Interviewer: What is the target, and where does the antibody sit?

Designer: It is a protein-serine/threonine phosphatase from a bilaterian animal. The antibody Fv faces a site made mostly of loops, with some strand and helix. Every structure and binding outcome here is predicted from modelled complexes, not measured.

Interviewer: We number sequentially along each chain.

The target: MALFRDMVSITEHLYLSSGAAACNKPKLNSRGITCIINATTNLPDPNIPGVEHVRVPVNDVPHSQLSAHFDGVCDKIESVQNQGGRTLVHCVGGISRSSALCLAYLMKHKKMTLEEAHTHVKARRPFIRPNIGFWRQLIEYEKTLYKKNSVTIIESNIGPILSVYEKETQGMMW

The starting Fv: VH: QVQLVQSGAEVKKPGASVKVSCKASGYTLTVNAIHWVRQAPGQGLEWMGYINFSKGTTKYNEKFRGKATMTSDTSASTAYMELSSLRSDDTAVYYCARIEPLERYTFYWGQGTTVTVSS VL: DIVMTQSPSTLSASVGDRVTITCKASQDIRFILAWYQQKPGKAPKLLISDASYLQSGVPSRFSGSGSGTEFTLTISSLQPDDFATYFCQQFRRYPWTFGQGTKLEIK

Computed backbone of the complex, before any changes:
């Protein structure tokens, strides 16, 4: 299955993709996309009739302040849904920046813990992997929303890992 | 950002011992483990074992048990490996290395220490 | 111990060629594999970890793929700087083990 470039449904009203897949105008139309959130500094926002573009201009590096955009993006996705539209969130690979924004949205507006949100998105796009900086920002965002954390940094036989990767790495690192 | 700097080259006679150091710098968190890897001339790489910095616990490849002794000095951020009863087939480059799981299992290597054992 | 077997042991190629080096593990190592480049007198240089994660500063002509027991390093358009020896390494289980190496030579 060629999931690498596919536009995948995260919710009925939210889609996640690479930048390449976000250029597929027939798919955008068939999926009813009315808003595109572009989480890159370098990819274009082509003018598509009936589609609003929102740019989140961050690089995929741990020190980028993606969390400064969490509330605005999350509320935009929810507003688009409330108006009967659908949102596509993308970056270059659909791996780090855009997946982190989807996780933030699921926490804020679908009342998921960060662990639940990660399980949900990973099941639909298995190769997502937010960078460590975005993970730290998501952990802090969960604490802000719920005063608790479902994802932590834990010790392992090769050093510290994120708790969400514990099952993936158990039996792999002894 | 993280650097592993090893001690300089050593020339030893058979029967002697040598102690190679590996200093971690630019790292603000405690280094969990330092691994040692050797490469004999013209040959591949062999993992020798590790030492956990904070706990001082070790794990050795059975091939090197009794030959290598790994220790650490947490206050100096330095790991050591001592090779005893040197023979000519201990001639090799010895590397220290660490792995960072939070950075998708990125490895950091020291520059290597050449140990030459000659009669 | 997990045995890592590389093929070929030596590969002759020209600048601009697409080259492929394979690495087979004697047991399932999932994606817990790294690829290194080594030039004479130098420490190994990490190219790829996590089977496919390209390291910062490594040219995009390098790519890694595979999981389980079979892994591939590919150089899409060989450059003069790429003539070196290449090693795979598993780090799923102790002892960590390396492939015997593939020497990439100019044709």

Calling the best design so far the parent, is the heavy-chain N32D mutant a stronger binder or a weaker one?

Designer: Neither; it is predicted to bind about equally, so the parent stays. In CDR-H1, N32 hydrogen-bonds to target E155 and touches G159. Aspartate makes no lasting contact, suggesting those interactions contribute little.

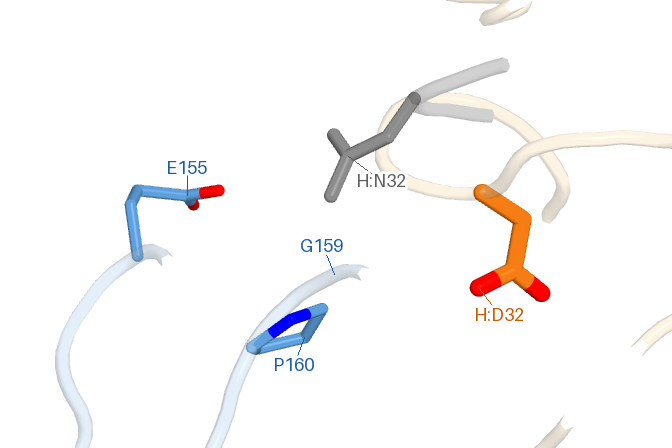
Heavy-chain N32D, with the old side chain gray, the new one orange, and target E155, G159 and P160 blue. These views use one predicted model apiece and draw its polar contacts as dashes; the text follows the consensus of the predictions, so the two can differ.

Interviewer: My colleague thinks heavy-chain Y105T binds more poorly. Is that true?

Designer: Yes, predicted binding is far weaker. This CDR-H3 tyrosine rests against target I158 and T169, and the mutant has no reliable placement. Threonine is probably too short to replace the ring.

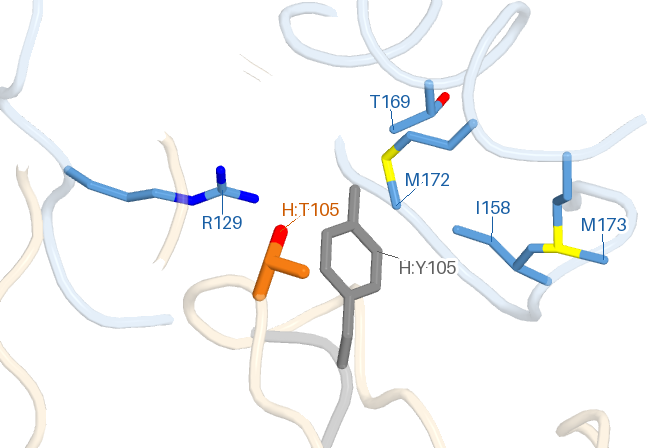
Heavy-chain Y105T beside target I158, T169 and M172.

Interviewer: Real talk, is heavy-chain L102F bad news?

Designer: Yes, computed binding suffers badly. In CDR-H3, L102 nestles among target I132, I153, P160, I161 and L162. With phenylalanine, no convincing complex emerges; the hydrophobic pocket may not fit a ring.

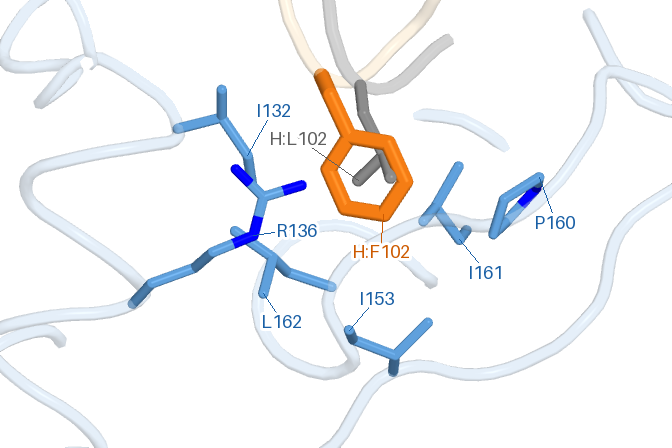
Heavy-chain L102F among target I132, I153 and I161.

Interviewer: Which describes heavy-chain N32V, stronger or weaker?

Designer: Neither; expected binding is similar, and the edit is dropped. Valine gives up target E155 and G159, while heavy-chain Y105 picks up target E168. Again, asparagine's hydrogen bond looks dispensable.

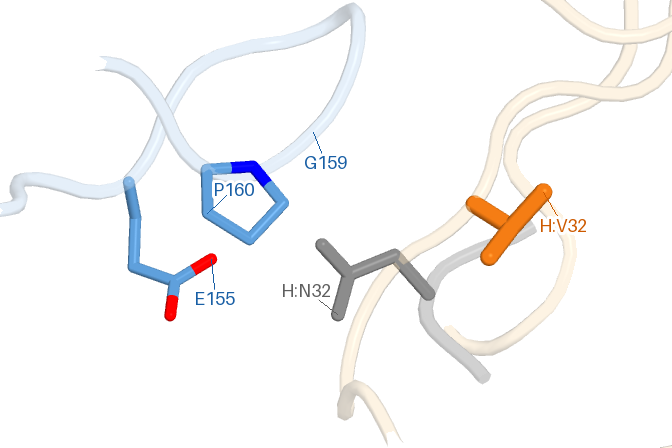
Heavy-chain N32V near target E155 and G159.

Interviewer: Is my colleague correct that heavy-chain P101K weakens binding?

Designer: Yes, the predicted loss is large. This CDR-H3 proline lies along target I158, G159, P160 and I161. The mutant cannot be placed with confidence, perhaps because lysine loosens the loop and brings charge to a nonpolar surface.

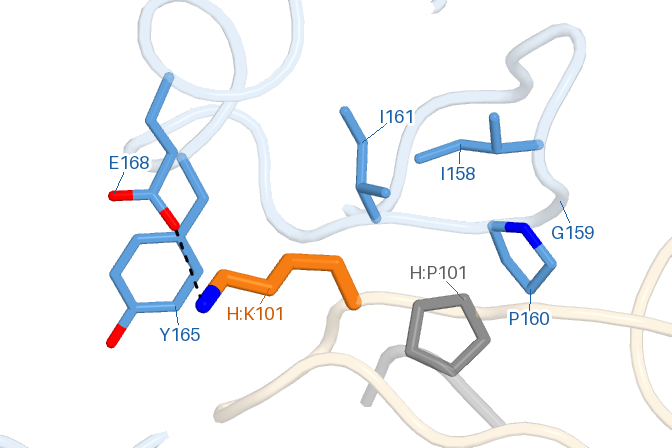
Heavy-chain P101K with target I158 through I161.

Interviewer: Frankly, is heavy-chain N32F bad for binding?

Designer: No, good news: predicted binding rises, and this becomes the parent. Phenylalanine trades the hydrogen bond to target E155 for contact along N157, I158 and G159. Its broad ring apparently covers surface that asparagine, aspartate and valine cannot. The gain comes despite heavy-chain I99 leaving target I158 and light-chain R30 losing its bond to the target E168 backbone.

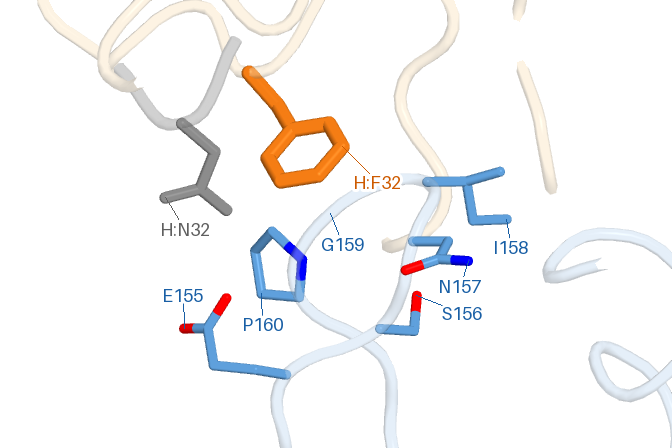
Heavy-chain N32F beside target E155, N157, I158 and G159.

Interviewer: Is light-chain Y94F stronger or weaker than this parent?

Designer: Neither; modelled binding is comparable, so tyrosine stays. Either ring at this CDR-L3 position touches target M172, so the hydroxyl seems unimportant in this parent.

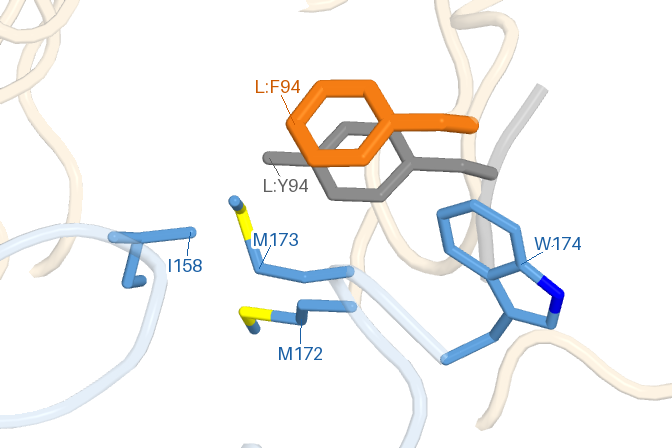
Light-chain Y94F near target M172, M173 and W174.

Interviewer: My colleague expects poorer binding from light-chain R92T. Your opinion?

Designer: The prediction agrees: it is weaker. In CDR-L3, R92 shares a backbone-to-backbone hydrogen bond with target M172, whereas threonine only grazes G171 and M172. Despite some gains elsewhere, heavy-chain F32 also loses target N157 and I158. Threonine's branching may alter the loop's shape.

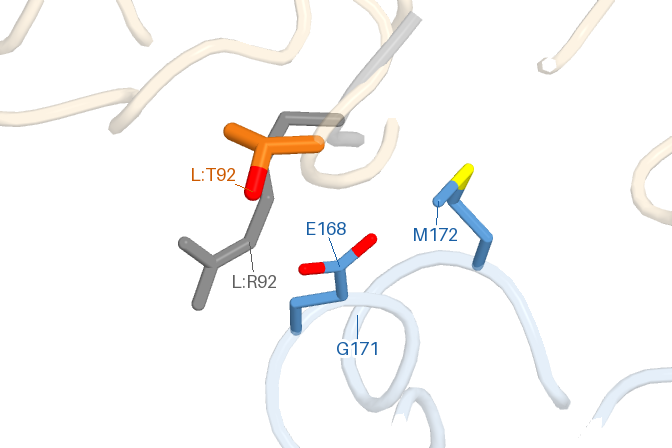
Light-chain R92T with target G171 and M172.

Interviewer: Does heavy-chain R104Q spell trouble?

Designer: Yes, computed binding suffers. This CDR-H3 arginine leans on target R129 despite their like charges. Glutamine keeps that contact, removes the repulsion, and hydrogen-bonds to target R129 and the backbones of R129 and P130. That looks favorable, so the contacts don't explain the decline.

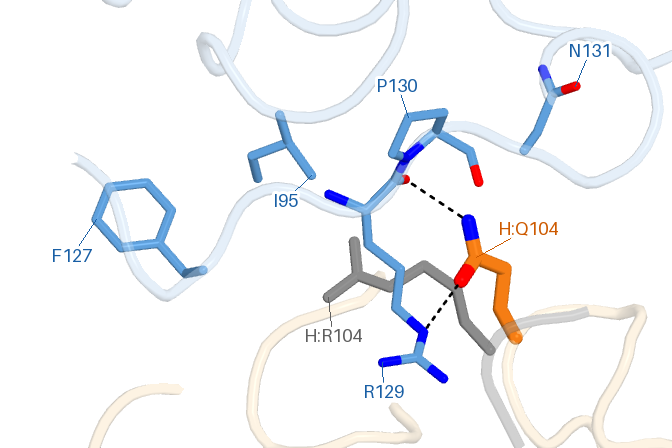
Heavy-chain R104Q beside target R129, P130 and N131.

Interviewer: Which is light-chain S52Y, a stronger binder or a weaker one?

Designer: A far stronger one in the prediction, and it becomes the parent. In CDR-L2, serine has no stable partner, while tyrosine reaches target F127, one aromatic side chain against another. The Fv shifts, bringing heavy-chain F32, A33 and H35 against target W174. Hydrogen bonds from heavy-chain Y105 to target E168 and light-chain R92 to target M172 disappear, but the new packing presumably outweighs them.

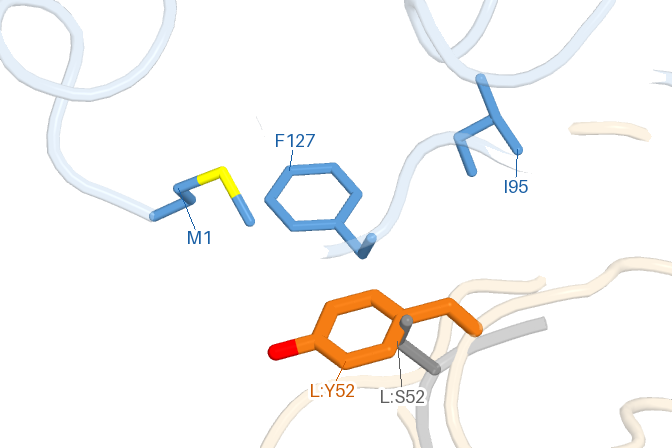
Light-chain S52Y near target I95 and F127.

Interviewer: Does heavy-chain F32Y bind more poorly, as my colleague suspects?

Designer: Yes, it is predicted to. Phenylalanine touches target N157, I158, G159 and W174; tyrosine touches G159 and P160. The Fv moves, making other contacts but pulling heavy-chain A33, H35 and Y50 off target W174. The added hydroxyl may not fit the parent's arrangement.

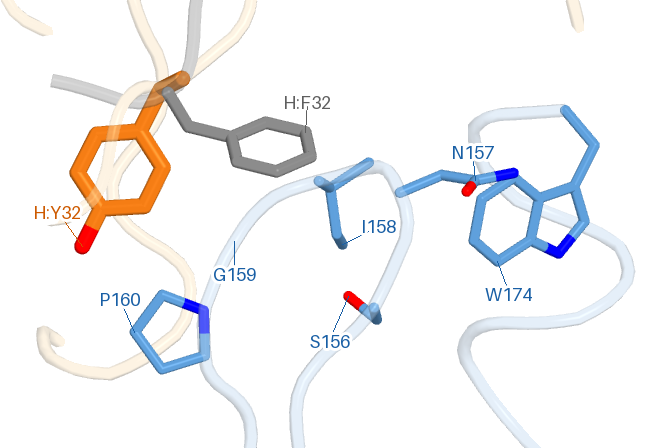
Heavy-chain F32Y with target G159, P160 and W174.

Interviewer: Straight answer: is heavy-chain Y105W bad news?

Designer: Yes, expected binding falls sharply. Tryptophan keeps tyrosine's contacts with target I158 and M172 and adds T169, while light-chain Y53 gains a hydrogen bond to target R129. However, heavy-chain F32 and H35 lose target W174, and F32 also leaves target N157. The larger ring may disturb nearby packing.

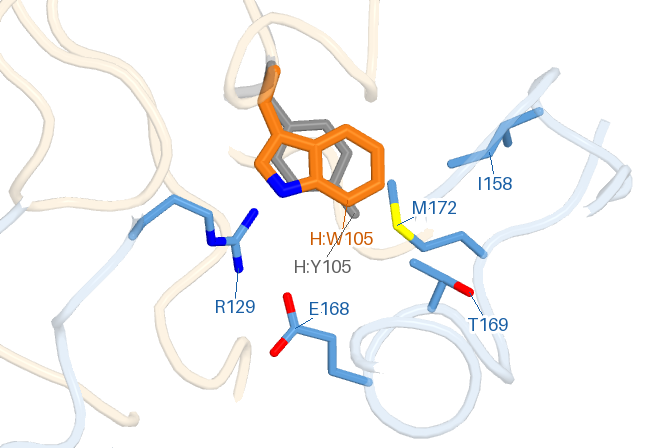
Heavy-chain Y105W beside target I158, T169 and M172.

Interviewer: Does heavy-chain L102I come out stronger or weaker?

Designer: Far weaker, as modelled. Both isomers touch target I132, I153, P160 and I161, yet heavy-chain A33, H35 and N52 lose their hold on target W174. Branching closer to the backbone may change how the loop sits, with effects beyond the pocket.

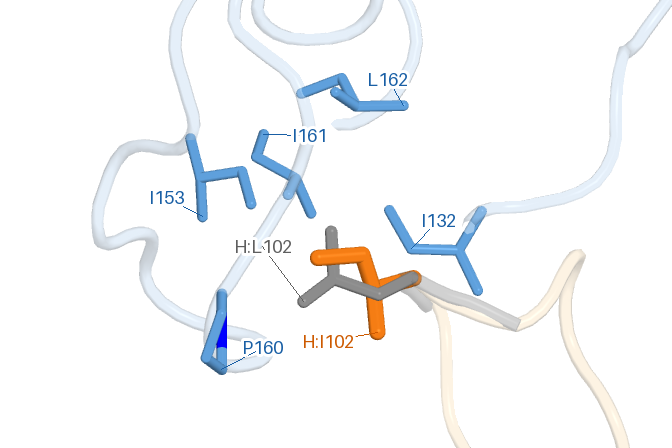
Heavy-chain L102I among target I132, I153, P160 and I161.

Interviewer: My colleague thinks light-chain I32W weakens binding. Do you agree?

Designer: No, predicted binding is comparable, and the parent stays. In CDR-L1, isoleucine touches target M172; tryptophan adds E168 and G171. Light-chain R92 gains hydrogen bonds to the target backbone, but heavy-chain F32, A33 and H35 lose target W174. Gains and losses plausibly cancel.

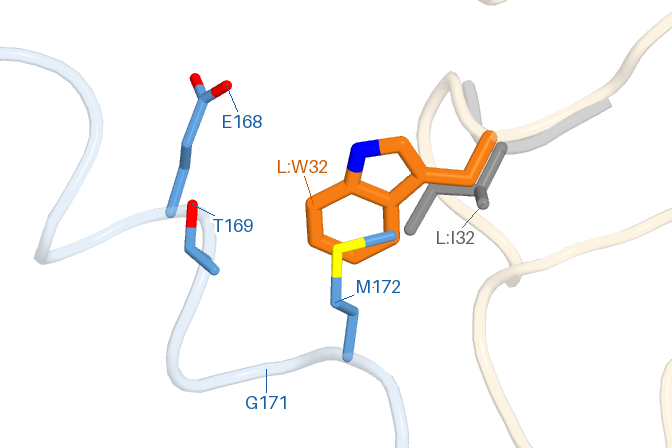
Light-chain I32W near target E168, G171 and M172.

Interviewer: Honestly, does heavy-chain P101L hurt?

Designer: Yes, computed binding drops steeply. Leucine retains proline's contacts with target I158 and I161, and gains a backbone hydrogen bond to target R129. But the Fv repositions, and heavy-chain F32 and A33 lose target W174. Since lysine also fares badly, proline's rigidity may be what matters.

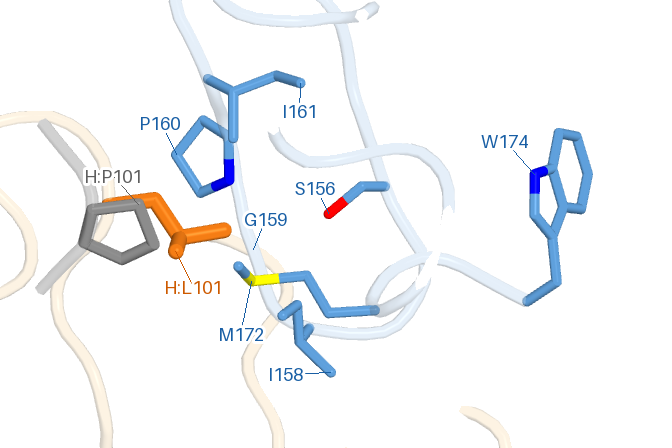
Heavy-chain P101L with target I158, I161 and W174.

Interviewer: On the current parent, is heavy-chain L102F a poorer binder, as my colleague believes?

Designer: Yes, it is predicted to be far poorer. Leucine sits among target I132, I153, P160 and I161, while phenylalanine again yields no dependable placement. Taken with isoleucine, this suggests the pocket selects for shape as well as hydrophobicity.

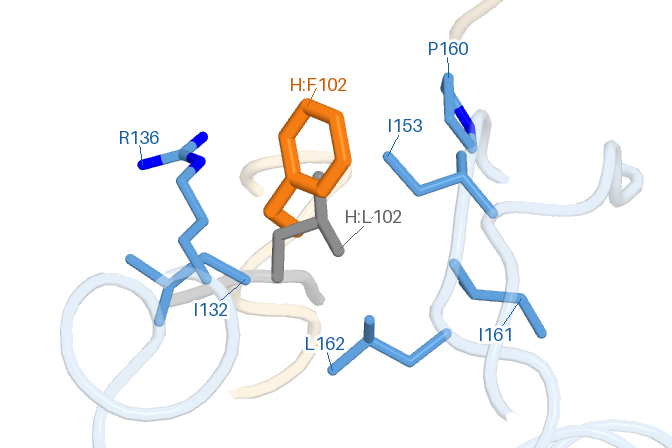
Heavy-chain L102F beside target I132, I153, P160 and I161.

Interviewer: Which design is best overall?

Designer: Heavy-chain N32F + light-chain S52Y, predicted to bind far better than the start, with a confidently modelled interface.

Its sequence: VH: QVQLVQSGAEVKKPGASVKVSCKASGYTLTVFAIHWVRQAPGQGLEWMGYINFSKGTTKYNEKFRGKATMTSDTSASTAYMELSSLRSDDTAVYYCARIEPLERYTFYWGQGTTVTVSS VL: DIVMTQSPSTLSASVGDRVTITCKASQDIRFILAWYQQKPGKAPKLLISDAYYLQSGVPSRFSGSGSGTEFTLTISSLQPDDFATYFCQQFRRYPWTFGQGTKLEIK

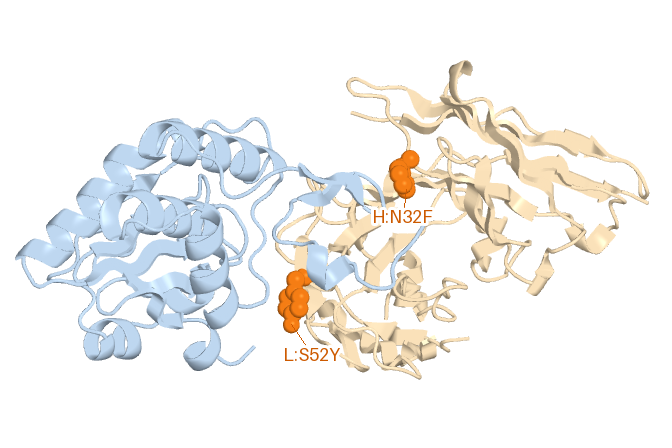
The final complex, target pale blue and binder pale orange, with heavy-chain F32 and light-chain Y52 as orange spheres.

Interviewer: So what does this target want from a binder?

Designer: The predictions favor a closely fitted CDR-H3: heavy-chain proline at 101 against target I158 and I161, leucine at 102 in the pocket by target I132 and I153, and tyrosine at 105 against target I158 and M172. They prefer arginine to glutamine at heavy-chain 104, which forms a salt bridge with target D60 in the final model.

Around that core, they favor aromatic rings where small polar residues do little: phenylalanine at heavy-chain 32 along target N157 to G159, and tyrosine at light-chain 52 against target F127. Target W174 ends up cradled by both chains, and several weaker mutants lose part of that cradle.

Light-chain 94 tolerates phenylalanine and light-chain 32 tryptophan, without predicted benefit. The predictions argue against threonine at light-chain 92, a hydroxyl on heavy-chain F32 and, above all, changing the size or shape of heavy-chain P101, L102 or Y105, even when the replacement keeps the same neighbors.